# A nanobody against acylphosphatase, edit by edit

The starting design was a 117-residue nanobody (VHH) that sat against acylphosphatase with its three CDR loops and part of its framework gathered around a tryptophan-bearing loop of the target.

Target sequence: MMQCLHAFVSGRVQGVWFRQSTVETAVAHGLNGWVRNLDDGRVELMAKGNEHGLLQLEAWLSIGPKLATVAEVKSERLENTEEFDGFVII

Starting nanobody: EVQLVESGGGLVQPGRSLTLSCAASGFIVSSHEMGWYRQAPGKQRELVAAIDGGITNYADSVKGRFTISRDNAKNSIYLQMNSLRPEDTALYYCAALLSDGPGRTYWGQGTQVTVSS

Residues are numbered sequentially along each chain, without an antibody numbering scheme. All structures and outcomes here were computed, and none was checked by experiment.

Target Trp17 lay at the centre, surrounded by the binder's Glu33, Tyr37, Leu47, Ala50, Ala95, Leu97 and Thr105. Binder Glu33 and Asp52 formed salt bridges with target Arg19. In CDR2, Ile55 and Asn57 lay along the target loop from Arg12 to Val16, while CDR3 reached the target's helix at Gln20 and its C-terminal strand at Ile89. Each mutant was compared with the parent sequence, meaning the best design at that point.

## 1. Leu97Pro

Leu97Pro was predicted to bind more weakly than the parent sequence. The CDR3 leucine had rested against target Trp17, Gln20 and Ile89, and proline no longer reached Ile89. Binder Thr105 also lost its hydrogen bond to target Trp17. New hydrogen bonds appeared elsewhere but apparently did not compensate, perhaps because proline constrained the base of the loop.

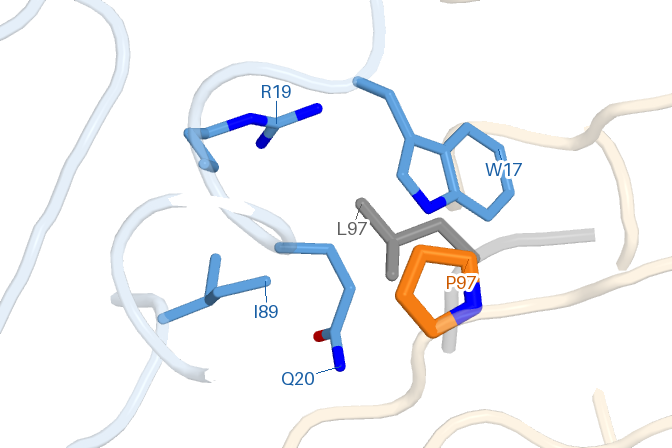
Leu97Pro, with the old side chain in gray, the new one in orange, and target Trp17, Arg19, Gln20 and Ile89 in blue. Here and below, any dashes link polar atoms that lie close in one sampled model; the discussion ignores those that don't recur across predictions.

## 2. Leu97Gly

Leu97Gly was expected to hurt binding. Glycine only grazed target Trp17 and Gln20 and had no contact with Ile89. Removing the side chain probably left this edge of the tryptophan pocket open, with no local interaction in return.

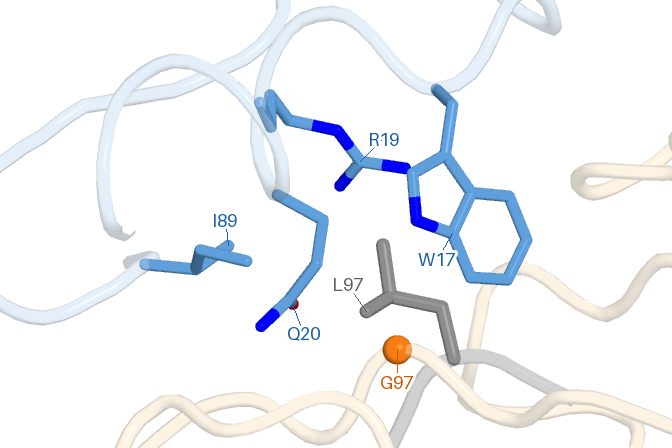
Leu97Gly beside target Trp17, Arg19, Gln20 and Ile89.

## 3. Thr105Val

The Thr105Val mutant was predicted to bind far more weakly. This CDR3 threonine had both touched target Trp17 and hydrogen-bonded to it, whereas the mutant could not be placed reliably on the target. Valine has nearly the same shape with a methyl in place of the hydroxyl, which suggests that the hydroxyl mattered.

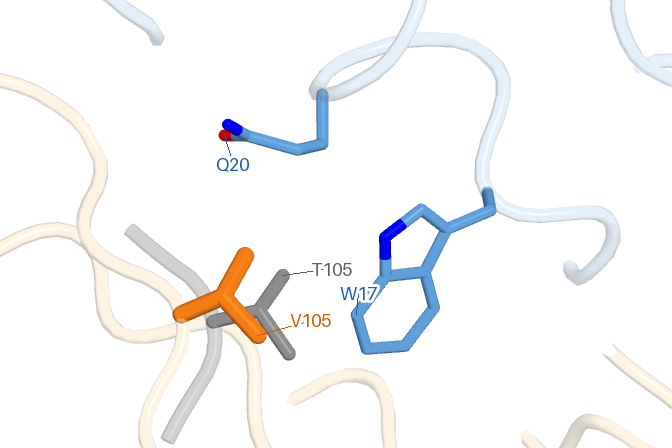
Thr105Val with target Trp17 and Gln20.

## 4. Asp52Ser

Asp52Ser, in CDR2, was expected to hurt a great deal. Aspartate had made a salt bridge with target Arg19 and a hydrogen bond to Asn37. The mutant had no dependable binding geometry, so I can only infer that a small, neutral serine gave up those interactions without supplying a substitute.

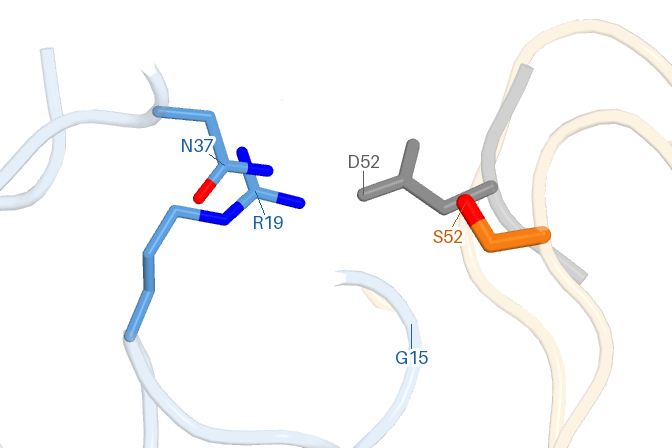
Asp52Ser near target Gly15, Arg19 and Asn37.

## 5. Asp52Leu

With Asp52Leu, predicted binding was about unchanged, and the parent sequence was kept. Leucine lost the links to target Arg19 and Asn37 but settled against Gln14 and Gly15. Binder Ile55 left target Gln14, while binder Asn57 and Gly101 gained hydrogen bonds to target Arg12 and the Ile89 backbone, respectively. The salt bridge at position 52 therefore seemed replaceable, provided other contacts made up for it.

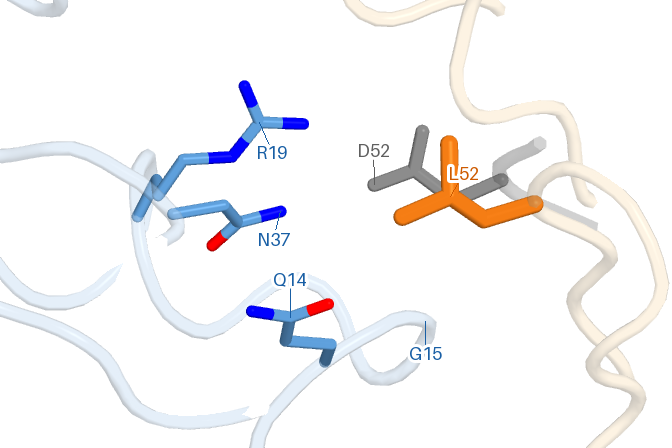
Asp52Leu among target Gln14, Gly15, Arg19 and Asn37.

## 6. Glu33Phe

Much weaker binding was predicted for Glu33Phe. The CDR1 glutamate had lain against target Gly15 and Trp17, hydrogen-bonded to the backbone of Val16 and Trp17, and paired with Arg19. No trustworthy complex emerged for the mutant. Phenylalanine can make neither those hydrogen bonds nor the salt bridge, and its ring may also have crowded the loop.

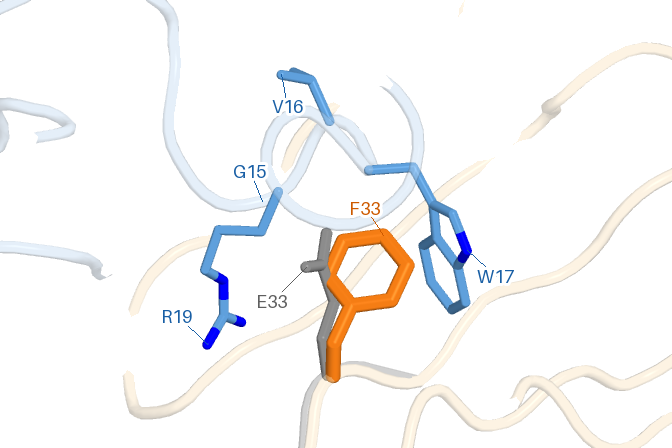
Glu33Phe laid onto the parent's pose, with target Gly15, Val16, Trp17 and Arg19.

## 7. Ile55Glu

Ile55Glu was predicted to bind much more weakly. The CDR2 isoleucine had leaned on target Gln14, which glutamate hardly reached, although binder Asp52 gained a contact with target Gly15. These small changes do not explain so large a loss. An added negative charge near the binder's own acidic residues may have contributed.

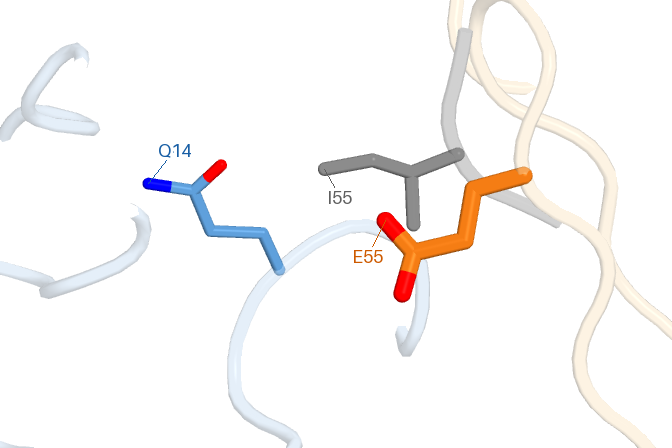
Ile55Glu next to target Gln14.

## 8. Gly101Glu

The CDR3 edit Gly101Glu was expected to hurt badly. Glycine had only brushed target Val88 and Ile89, yet the mutant's position on the target became uncertain. With so little direct contact to lose, the loop may have needed glycine's small size or backbone freedom.

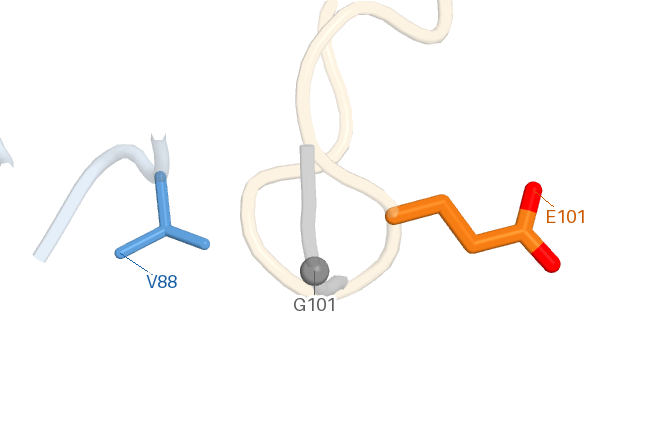
Gly101Glu with target Val88.

## 9. Gly101Ile

Gly101Ile was predicted to weaken binding. Isoleucine found no lasting contact to replace glycine's light touch on the target strand, and binder Leu47 and Ile55 drew away from target Val16 and Gln14, respectively. Since a charged and a hydrophobic replacement both fared worse, glycine's value probably lay in the loop shape it allowed.

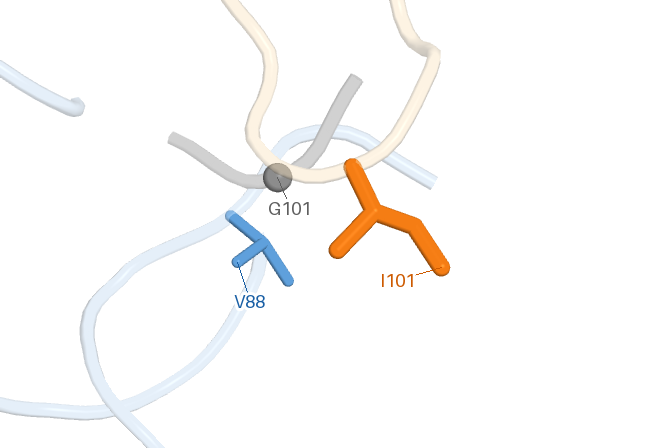
Gly101Ile with target Val88.

## 10. Glu33His

The Glu33His mutant was predicted to bind far more weakly. Like the phenylalanine mutant, it had no reliable placement. Histidine can form hydrogen bonds, but it is bulkier than glutamate and lacks the negative charge. Together, these mutants suggested that the target's Arg19 and loop backbone called for a carboxylate here.

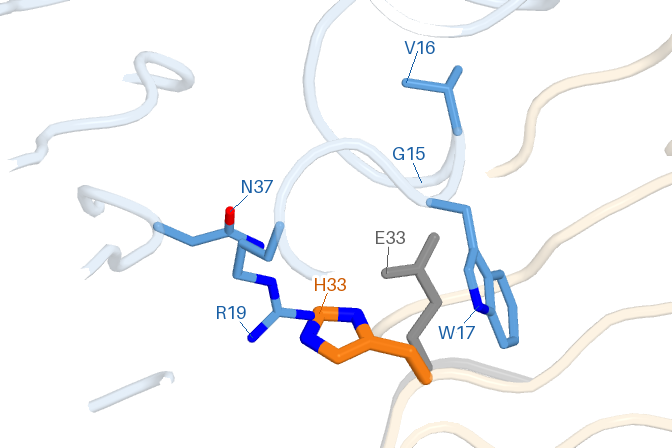
Glu33His laid onto the parent's pose, with target Gly15, Val16, Trp17, Arg19 and Asn37.

## 11. Leu97Ser

Leu97Ser was predicted to bind more tightly and became the new parent sequence. Serine stayed against target Trp17 and Gln20 and added a hydrogen bond to Gln20. It gave up leucine's contact with target Ile89, and packing also loosened at binder Leu47, Ser99 and Thr105.

Proline, glycine and serine had all lost Ile89, so that loss alone could not account for their different outcomes. Only serine offered a hydroxyl to the glutamine's polar amide, which is the likeliest reason it did better.

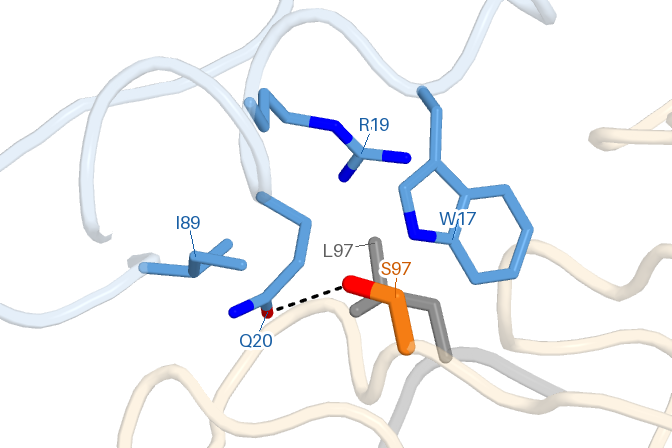
Leu97Ser beside target Trp17, Arg19, Gln20 and Ile89.

## 12. Ala50Gln

Added to the parent sequence carrying Ser97, Ala50Gln was expected to hurt severely. In that parent, the CDR2 alanine made only glancing contact with target Gly15 and Trp17. The mutant gave no convincing bound arrangement, possibly because the space beside the tryptophan was too narrow for a long polar side chain.

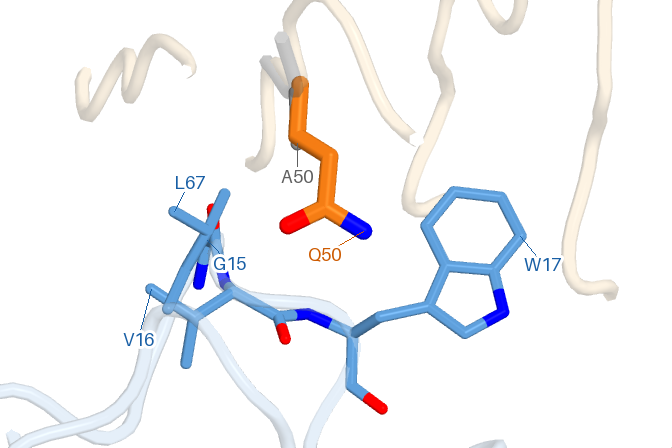
Ala50Gln among target Gly15, Val16, Trp17 and Leu67.

## 13. Gly35Thr

For Gly35Thr, in CDR1, the prediction was much weaker binding. Threonine pressed against target Trp17, which glycine had scarcely touched, and binder Thr105 gained hydrogen bonds to target Gln20 and Glu24. However, binder Asn57 lost its contacts with target Arg12 and Gly15 and its hydrogen bond to the Gln14 backbone. Extra bulk beside the tryptophan may have shifted the target loop away from CDR2.

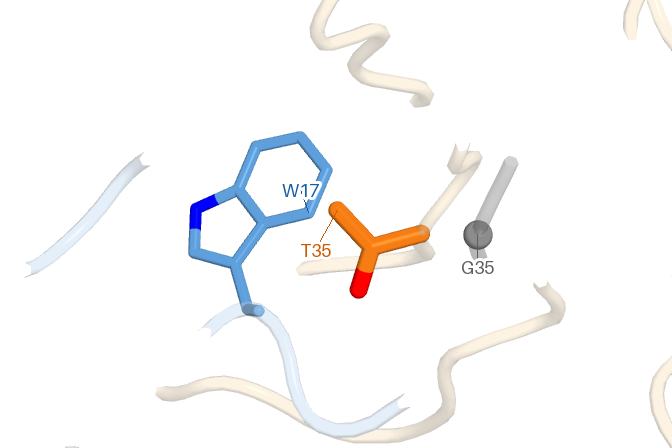
Gly35Thr next to target Trp17.

## 14. Ala59Tyr

Ala59Tyr was expected to hurt binding. The CDR2 alanine had been just within reach of target Leu67, whereas tyrosine lay against Lys66 and Leu67 and hydrogen-bonded to Lys66. The close approach of like charges between binder Lys63 and target Arg12 also disappeared. These changes look favorable, so the contacts do not explain the outcome.

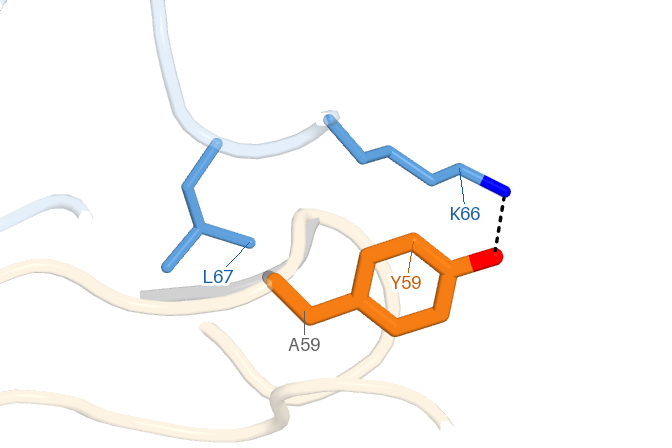
Ala59Tyr with target Lys66 and Leu67.

## 15. Thr105Met

Thr105Met was predicted to bind more weakly than the parent sequence. Methionine exchanged the hydrogen bond to target Trp17 for packing against Trp17 and Gln20. Binder Asn57 lost its hold on target Arg12 and the Gln14 backbone, and binder Arg104 lost its backbone hydrogen bond to target Gln20. As with valine, a nonpolar side chain seemed a poor substitute for the hydroxyl.

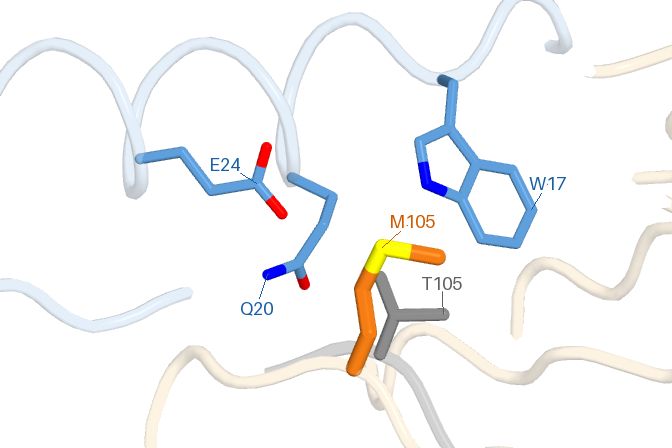
Thr105Met near target Trp17, Gln20 and Glu24.

## 16. Ser99Ile

Ser99Ile was expected to help binding and was carried forward. In the parent sequence, this CDR3 serine only skimmed target Arg19, Ile89 and Ile90. Isoleucine nestled against Ile89 and Ile90, and the neighboring binder Asp100 gained a backbone-to-backbone hydrogen bond with target Ile89. Matching a branched hydrophobic side chain to the target's hydrophobic C-terminus probably steadied the loop there, outweighing the loss of the backbone hydrogen bond from binder Arg104 to target Gln20.

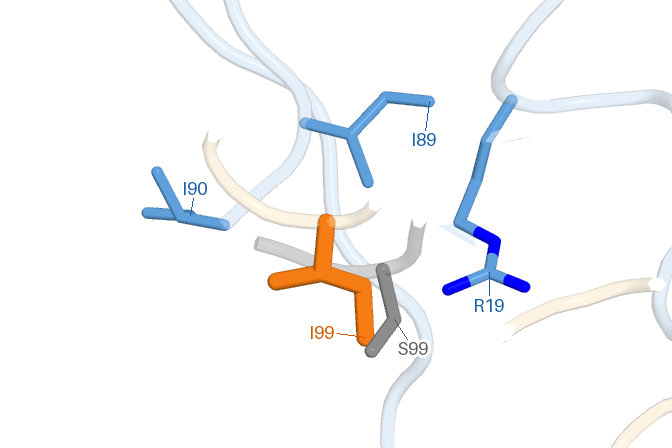
Ser99Ile beside target Arg19, Ile89 and Ile90.

## The final design and what the target wants

The best design was Leu97Ser + Ser99Ile. It was predicted to bind far more tightly than the starting nanobody, and its interface was modelled with confidence.

Final sequence: EVQLVESGGGLVQPGRSLTLSCAASGFIVSSHEMGWYRQAPGKQRELVAAIDGGITNYADSVKGRFTISRDNAKNSIYLQMNSLRPEDTALYYCAASLIDGPGRTYWGQGTQVTVSS

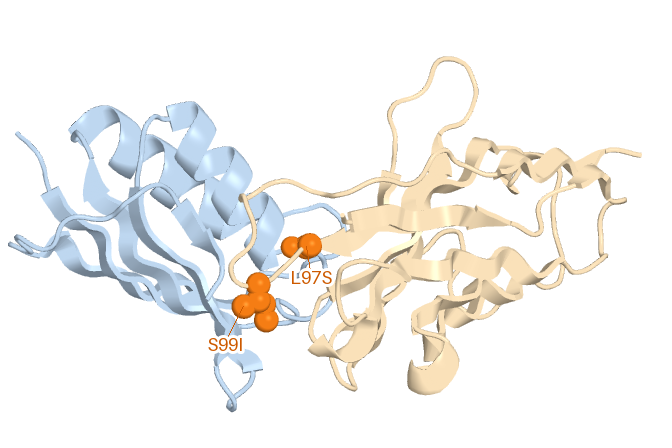
The whole final complex, with the target in pale blue, the binder in pale orange, and the Leu97Ser + Ser99Ile side chains as orange spheres.

The predictions favor a binder that encloses target Trp17 while leaving it room. In the final design, binder Glu33, Tyr37, Leu47, Ala95 and Ser97 lined that pocket, and Tyr37 and Thr105 hydrogen-bonded to the tryptophan. Small residues are favored at binder positions 35 and 50, and threonine is preferred over a nonpolar side chain at 105.

Around the pocket, the predictions favor binder Glu33 to engage the target's Arg19 and loop backbone, and isoleucine over glutamate at position 55. Binder position 52 accepted either aspartate's charge pairing or leucine's packing, but not serine. Binder Asn57 was never edited, though it held the target backbone at Gln14 and Gly15. In CDR3, the preferred pattern is a small hydrogen-bonding residue at 97 facing target Gln20, a hydrophobic one at 99 facing target Ile89 and Ile90, and glycine at 101.

The predictions argue against putting rings in place of binder Glu33, proline or glycine at 97, or extra bulk wherever a residue makes little contact. Larger side chains at 35 and 59 touched more of the target and were still predicted to bind more weakly.